# How side-chain edits shape a nanobody's modelled interface with NirD

The starting design was a 122-residue nanobody (VHH), modelled with its CDR2, CDR3 and part of its framework against a loop-rich face of the target, the nitrite reductase small subunit NirD from Ferrimonas. The structures and the effect of every edit were inferred from computer predictions, not measured.

Target sequence: MSTATVTKQWLDICASDDILIDCGACALVDNQQVAIFRLSSGDWYAIDNHDPIGGANVLSRGLVAEIDGTPTISSPLFRHHFSLQDGHCLQDQTISVATFPIRIDNGRVQLRAQR

Starting nanobody: QWQLVESGGGLVQAGGSLRLSCTASGFILKSHAIGWYRQTAGNEREWVAFIQPDGDIEYADSVKGRFTISRDNAKNTVYLQMNSLKPEDTAVYYCATAREDTSSSNTLKIYWGQGTPVTVSS

Predicted complex (target, then binder):
Amino acid sequence: MSTATVTKQWLDICASDDILIDCGACALVDNQQVAIFRLSSGDWYAIDNHDPIGGANVLSRGLVAEIDGTPTISSPLFRHHFSLQDGHCLQDQTISVATFPIRIDNGRVQLRAQR
Amino acid sequence: QWQLVESGGGLVQAGGSLRLSCTASGFILKSHAIGWYRQTAGNEREWVAFIQPDGDIEYADSVKGRFTISRDNAKNTVYLQMNSLKPEDTAVYYCATAREDTSSSNTLKIYWGQGTPVTVSS
Repeated sequence: MSTATVTKQWLDICASDDILIDCGACALVDNQQVAIFRLSSGDWYAIDNHDPIGGANVLSRGLVAEIDGTPTISSPLFRHHFSLQDGHCLQDQTISVATFPIRIDNGRVQLRAQR
Repeated sequence: QWQLVESGGGLVQAGGSLRLSCTASGFILKSHAIGWYRQTAGNEREWVAFIQPDGDIEYADSVKGRFTISRDNAKNTVYLQMNSLKPEDTAVYYCATAREDTSSSNTLKIYWGQGTPVTVSS
């Protein structure tokens, strides 16, 4: 009998085809806004929607770019970049945003709460 | 050296209008993104509107359709035209811009004006 496993459950969000390639969408997870990105590479990323530099919940409206091999999102406010992989700001290394586990299962986008 | 100064705030009745100004000195305002923010006592500063150098404009949902941001390059000034004002628009309004510090790589500095208070009475 196994299973004293504490699981953070995968939350079903939407169909994967609901999210356009190289575009963001915002999902609400436990009252937290999460920006979800689908890249043309086939990779998926999820980060906090709150831009701590610009002070607004806008990162899902940002532009996807690749900088030195790193996938990034540029904030629509001051156009600074966050790494989609680890959430750090490329223009100010003291600043980062939270990242979230994301997967596609049977055509469904799923997120897990960050910890 | 870089400075932003807001003006045009005041007391207005609900349903009224105000036009705020944000004048820059020490830099060419057209070359930088300029944002309007507002803050009530005890709360975090809230984004309101944003204008990019290329003229792209964004609004917060709470003000879309009521507020209009514009820029006069000859006066080095950004405006916020606020129409159909509501008591919940009462706040101190700030403008802001960002500067990358090229001498200390990987830093951003945000310049804020000192604010212009707006009170909307019911």

Residues are numbered sequentially along each chain, without an antibody numbering scheme. The nanobody gathered around a hydrophobic pair on NirD, Leu77 and Phe78. Binder Trp47 lay against the leucine, binder Ala98 and Ile110 against the phenylalanine, and binder Phe50 against both. In CDR2, Asp54 and Asp56 formed salt bridges with target Arg79, and Glu58 formed one with target Arg61. CDR3 also reached target Ile53, His80 and Gln91.

Every edit was made in the nanobody. Each variant was built from, and compared with, the best design up to that point, called the template.

## 1. Leu108→Ile

Leu108, in CDR3, rested against target Ile53, His80 and Gln91. With isoleucine in its place the modelled interface improved, and this variant became the template.

Ile108 kept those neighbours and added target Asp92, through both packing and a backbone hydrogen bond. Elsewhere, binder Glu100 gained a hydrogen bond to target His80 and contact with target Gln91. Isoleucine is as hydrophobic as leucine but branches closer to the backbone, which may have settled the loop into a better fit.

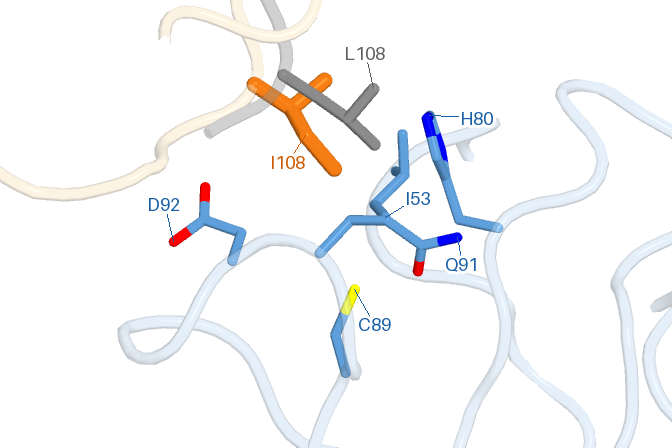
Leu108→Ile, with the old side chain in gray, the new one in orange, and target Ile53, His80, Cys89, Gln91 and Asp92 in blue. These views use one predicted model apiece and draw its polar contacts as dashes; the description keeps to bonds found in a majority of the models.

## 2. Ile110→Ala

In the template, CDR3 residue Ile110 leaned on the ring of target Phe78. Cutting it back to alanine made predicted affinity decrease sharply, and the edit was dropped.

The variant could not be placed reliably on NirD, so its contacts are unknown. A lone methyl group was probably too small to cover this side of the aromatic ring.

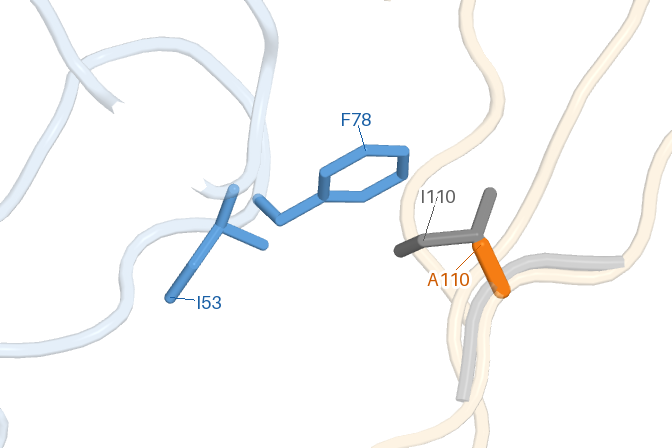
Ile110→Ala, overlaid on the template's pose, with target Ile53 and Phe78.

## 3. Thr107→Arg

Thr107, also in CDR3, lay against target Asp92 in the template. Arginine here was predicted to boost binding and was carried forward alongside Ile108.

The new side chain reached target Thr94, touching it and forming a hydrogen bond. That bond did not persist in later models, so it is an uncertain explanation. A longer polar side chain may simply suit the edge of this acidic target loop better than threonine does.

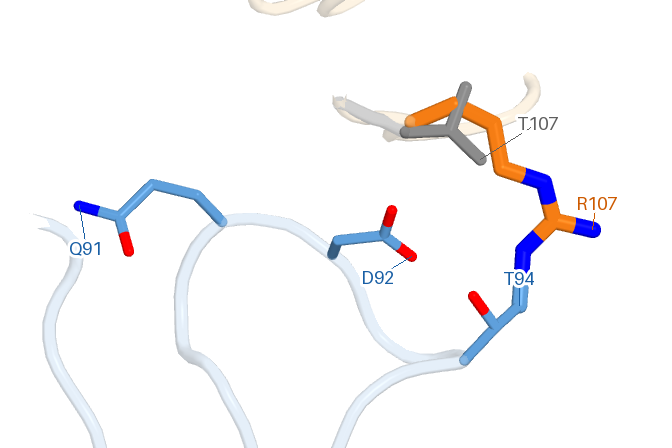
Thr107→Arg beside target Gln91, Asp92 and Thr94.

## 4. Ala33→Pro

This edit put proline into CDR1, where Ala33 touched target Phe78. Predicted affinity stayed about level, and the template kept its alanine.

Pro33 met the same ring, and a salt bridge appeared between binder Asp61 and target Arg61 without any evident benefit. Either compact, nonpolar side chain seemed adequate at position 33.

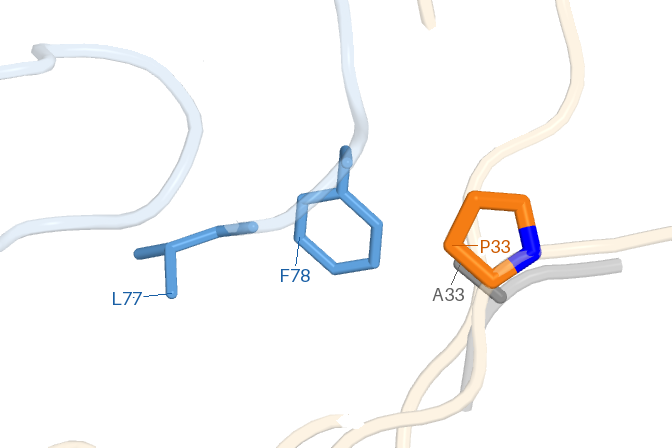
Ala33→Pro with target Leu77 and Phe78.

## 5. Glu58→Ile

Glu58 in CDR2 made a salt bridge with target Arg61 and also touched target Pro76. When isoleucine replaced it, the modelled interaction got stronger, and Ile58 joined the template.

The salt bridge was gone, and the isoleucine nestled against both Arg61 and Pro76. A proline ring and the hydrocarbon stem of an arginine offer a largely nonpolar surface. Glutamate must shed water to sit there, and its charge pairing may not have repaid that cost.

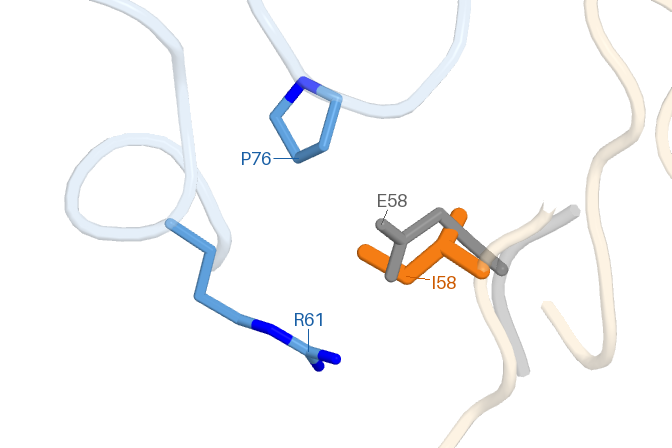
Glu58→Ile next to target Arg61 and Pro76.

## 6. Ile58→Val

Ile58, now lying against target Arg61 and Pro76, was shortened by one carbon to valine. The modelled interface was essentially as good as before, and isoleucine stayed.

Val58 only grazed Pro76 and no longer reached Arg61. Since that loss cost so little, the earlier gain may have owed more to removing glutamate than to isoleucine's particular contacts.

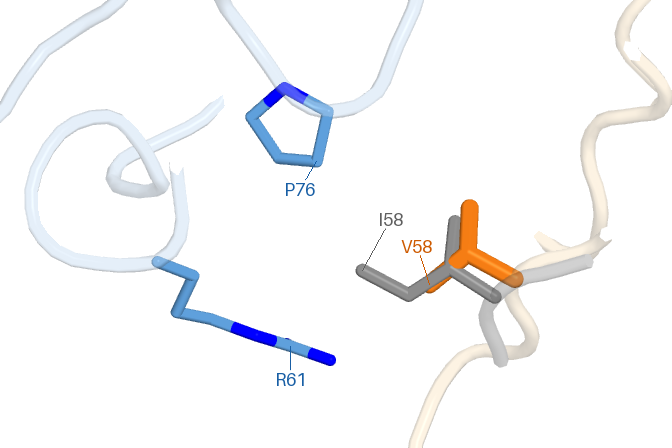
Ile58→Val with target Arg61 and Pro76.

## 7. Arg107→Lys

In the current template, Arg107 made only glancing contact with target Gln91, Asp92 and Thr94. Exchanging it for lysine left predicted binding much the same, so the edit was not adopted.

Lys107 brushed Gln91 and Asp92. Both side chains are long, flexible and positive, and arginine's guanidinium group apparently offered nothing special here.

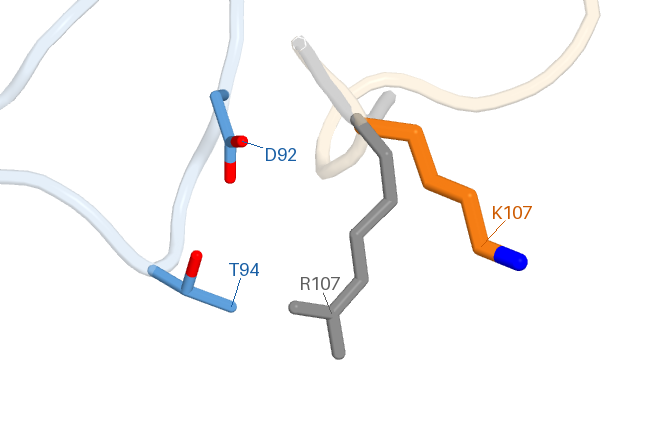
Arg107→Lys near target Asp92 and Thr94.

## 8. Ile58→Leu

Leucine moved the branch point of Ile58, the CDR2 residue touching target Arg61 and Pro76. The modelled interaction got neither stronger nor weaker to any real degree, and the template stood.

Leu58 retained the contact with Pro76 but not with Arg61. As with valine, this suggested that a modest aliphatic side chain was enough, whatever its exact shape.

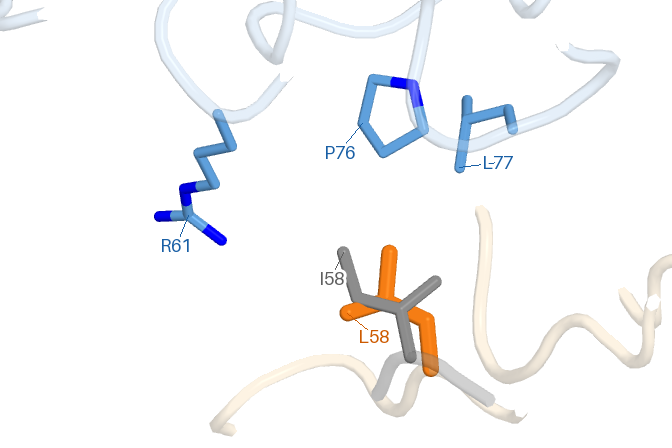
Ile58→Leu with target Arg61, Pro76 and Leu77.

## 9. Thr97→Arg

Thr97, at the base of CDR3, was just within reach of target Phe78. An arginine there was predicted to diminish binding and was discarded.

Arg97 made similarly faint contact with Phe78, so the contacts do not explain the loss. One possibility is that a large charged group was hard to accommodate near the hydrophobic centre of the interface.

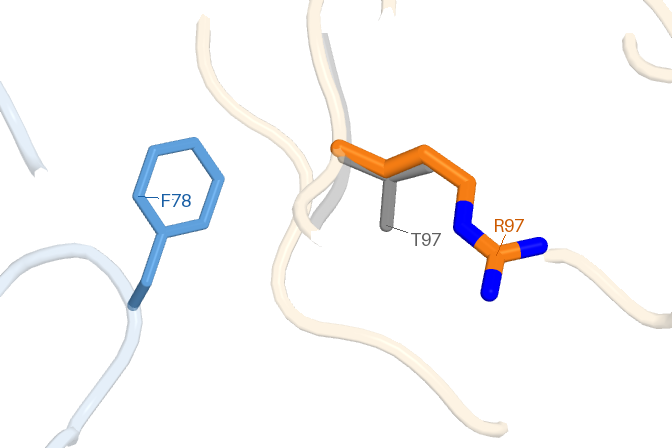
Thr97→Arg beside target Phe78.

## 10. Ile58→Tyr

This variant offered target Arg61 and Pro76 an aromatic ring in place of Ile58. The modelled interface deteriorated severely, and the template retained isoleucine.

Tyr58 still touched Pro76 but lost Arg61. Leucine had done the same without penalty, so the missing contact is unlikely to be the cause. More plausibly, the rigid ring and its polar hydroxyl fitted poorly in a space suited to smaller aliphatic groups.

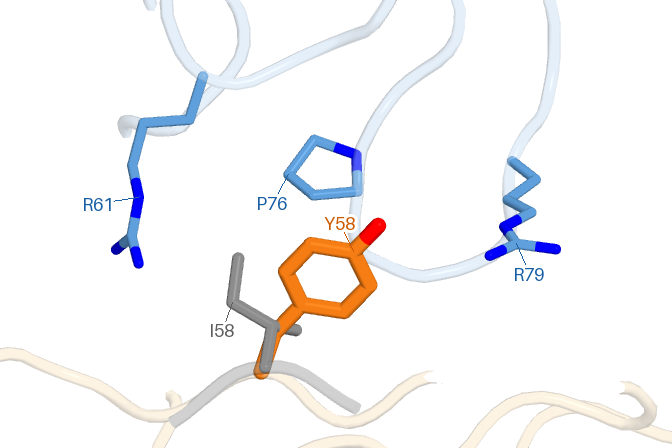
Ile58→Tyr among target Arg61, Pro76 and Arg79.

## 11. Glu100→Leu

Glu100 in CDR3 hydrogen-bonded to target His80 and lay against both that residue and target Gln91. With leucine, predicted affinity hardly moved, and glutamate was kept.

Leu100 remained against His80, without the hydrogen bond or the Gln91 contact. The bond may have been worth little in competition with water, or nonpolar contact may have made up for it.

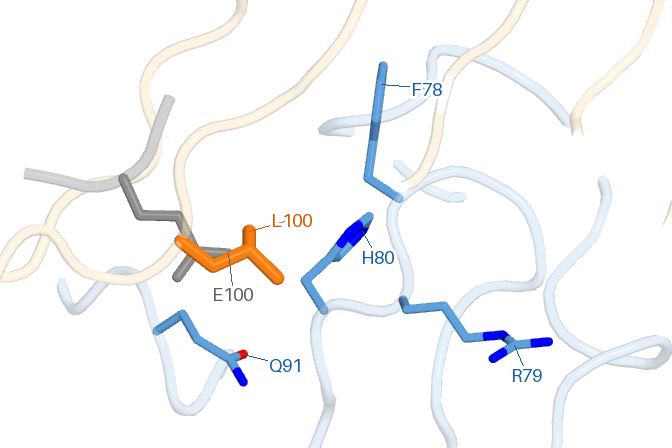
Glu100→Leu with target Phe78, Arg79, His80 and Gln91.

## 12. Ile108→Thr

Ile108 contacted target Ile53, His80, Gln91 and Asp92, with a backbone hydrogen bond to the last. Threonine has the same branch point but is smaller and polar. The modelled interaction got weaker with this edit, so Ile108 remained.

Thr108 held on to His80 and Asp92, kept the backbone bond and added a hydrogen bond to His80, while binder Arg107 settled against target Thr94. However, position 108 lost touch with Ile53 and Gln91. Both leucine and isoleucine had reached those residues, suggesting that nonpolar bulk spanning the site mattered more than an extra hydrogen bond.

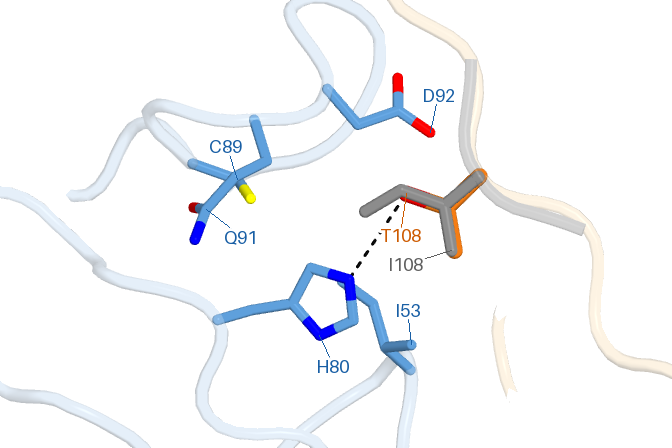
Ile108→Thr with target Ile53, His80, Cys89, Gln91 and Asp92.

## 13. Arg107→His

Histidine was next to replace Arg107, which skimmed target Gln91, Asp92 and Thr94. No appreciable change in binding was predicted, and arginine stayed.

His107 lightly touched Gln91 and Asp92, as lysine had. Histidine is mostly uncharged at neutral pH, so a full positive charge was probably unnecessary. These sparse contacts leave the advantage over the original threonine unexplained.

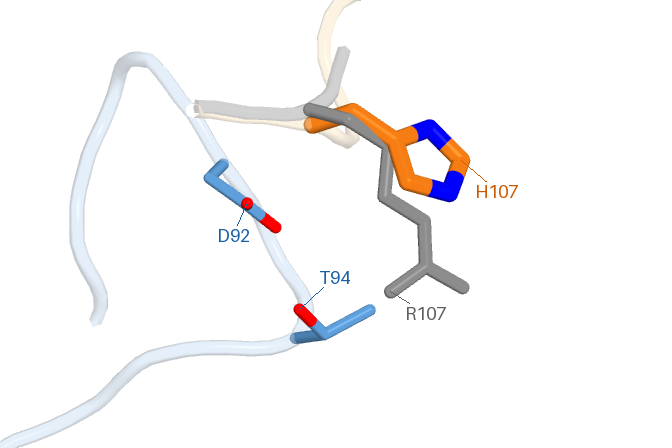
Arg107→His near target Asp92 and Thr94.

## 14. Phe50→Tyr

Phe50 in CDR2 sat against target Leu77 and Phe78, and this edit added a hydroxyl to its ring. Predicted affinity decreased steeply, and the variant was set aside.

Tyr50 touched the same residues, so the contacts alone give no reason for the drop. The hydroxyl may have been buried without a hydrogen-bonding partner, or it may have crowded a closely fitted hydrophobic patch.

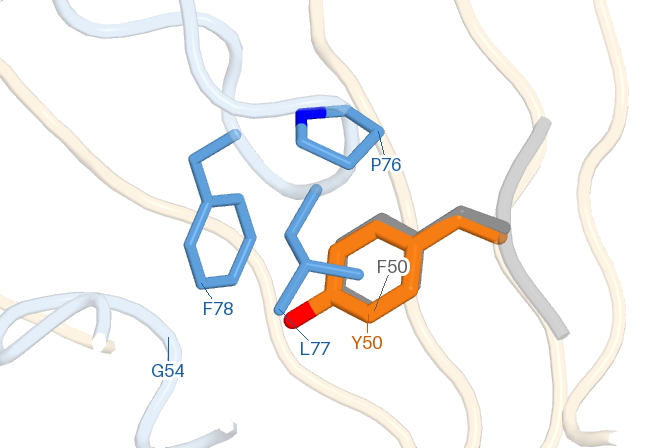
Phe50→Tyr with target Gly54, Pro76, Leu77 and Phe78.

## 15. Tyr59→Ala

Tyr59 in CDR2 had only marginal contact with target Arg61. Trimming it to alanine left the modelled interaction about as strong as before, and the template was unchanged.

Ala59 had no consistent contact with NirD. Although it adjoined the sensitive position 58, the tyrosine ring appeared to contribute little.

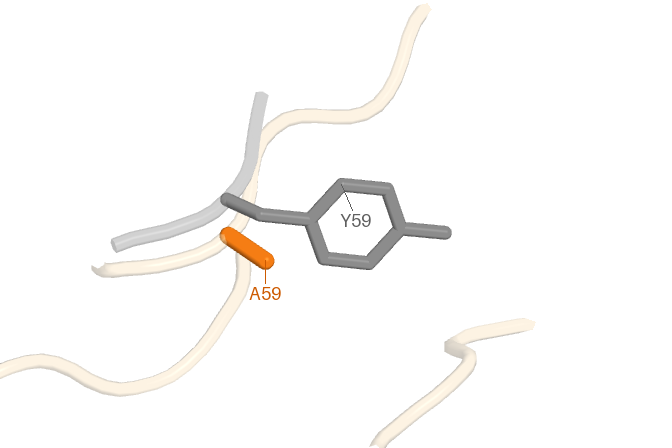
Tyr59→Ala, with no target residue close enough to be drawn.

## 16. His32→Tyr

His32 in CDR1 had no regular partner on the target. Tyrosine made no real difference to predicted affinity and was not carried forward.

Tyr32 found no lasting contact either, presumably because this position lay too far from NirD for the larger ring to matter.

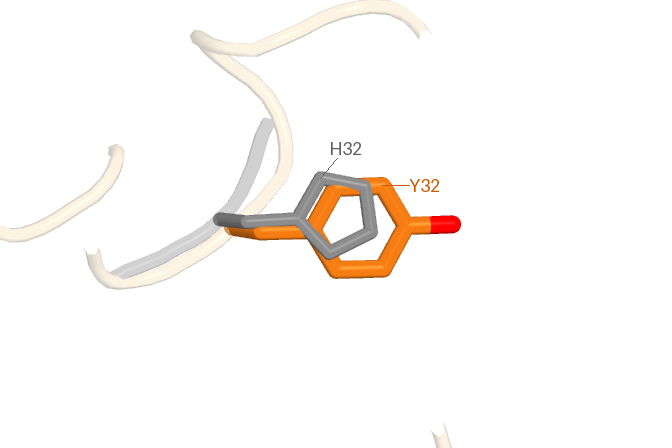
His32→Tyr, with no target residue near enough to show.

## 17. Ile110→Val

Valine removed one carbon from Ile110, the CDR3 side chain resting on target Phe78. The modelled interface held steady, and the template kept isoleucine.

Val110 still lay against the ring. Set beside the alanine result, this suggests a minimum size: a branched hydrophobic group could cover Phe78, whereas a methyl group could not.

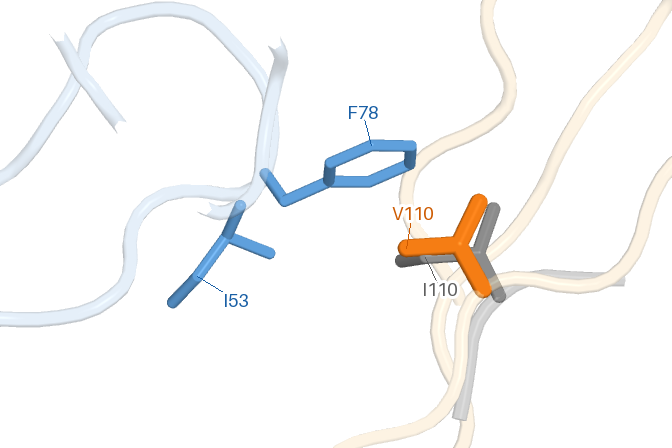
Ile110→Val beside target Ile53 and Phe78.

## 18. Tyr59→Ser

Tyr59, at the fringe of target Arg61, was changed to a small polar serine. Predicted binding was again comparable to the template's, and tyrosine stayed.

Like alanine, Ser59 made no persistent target contact, supporting the view that the interface depended little on this side chain.

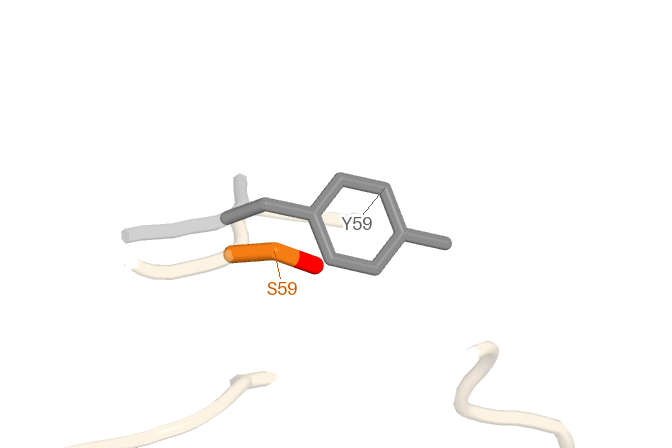
Tyr59→Ser, with no target residue close enough to appear.

## The resulting design

The best design carried Leu108→Ile, Thr107→Arg and Glu58→Ile. Its modelled interface was far better than that of the starting design, and its pose was predicted with confidence.

Final nanobody: QWQLVESGGGLVQAGGSLRLSCTASGFILKSHAIGWYRQTAGNEREWVAFIQPDGDIIYADSVKGRFTISRDNAKNTVYLQMNSLKPEDTAVYYCATAREDTSSSNRIKIYWGQGTPVTVSS

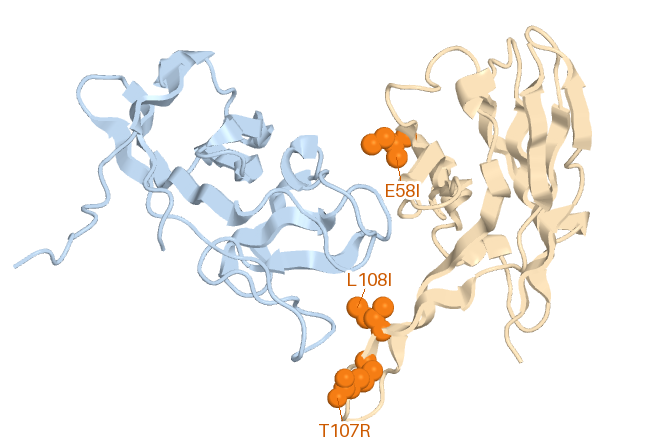
The whole final complex, with NirD in pale blue, the nanobody in pale orange and the edited side chains Ile58, Arg107 and Ile108 as orange spheres.

## What NirD wants from a binder

The predictions favored close, nonpolar cover of target Leu77 and Phe78. That meant phenylalanine at binder position 50 and isoleucine or valine at 110, accompanied by binder Ala33, Trp47 and Ala98. Around this centre, binder Tyr37 and Gln52 hydrogen-bonded to the target backbone, and binder Asp54 and Asp56 paired with target Arg79, although no edit tested these polar contacts.

The predicted gains came at the flanks. Binder position 108 did best with isoleucine, spanning target Ile53, His80, Gln91 and Asp92. Position 58 favored isoleucine, leucine or valine beside target Pro76, even at the price of a salt bridge. At 107, arginine improved on threonine, and lysine or histidine served about as well. Binder positions 32, 33, 59 and 100 tolerated the replacements tried.

The choices most strongly disfavored in the binder were tyrosine at 50 or 58 and alanine at 110, followed by threonine at 108 and arginine at 97. On this face of NirD, the predictions generally favored a hydrophobic side chain of suitable size over an additional hydrogen bond or salt bridge.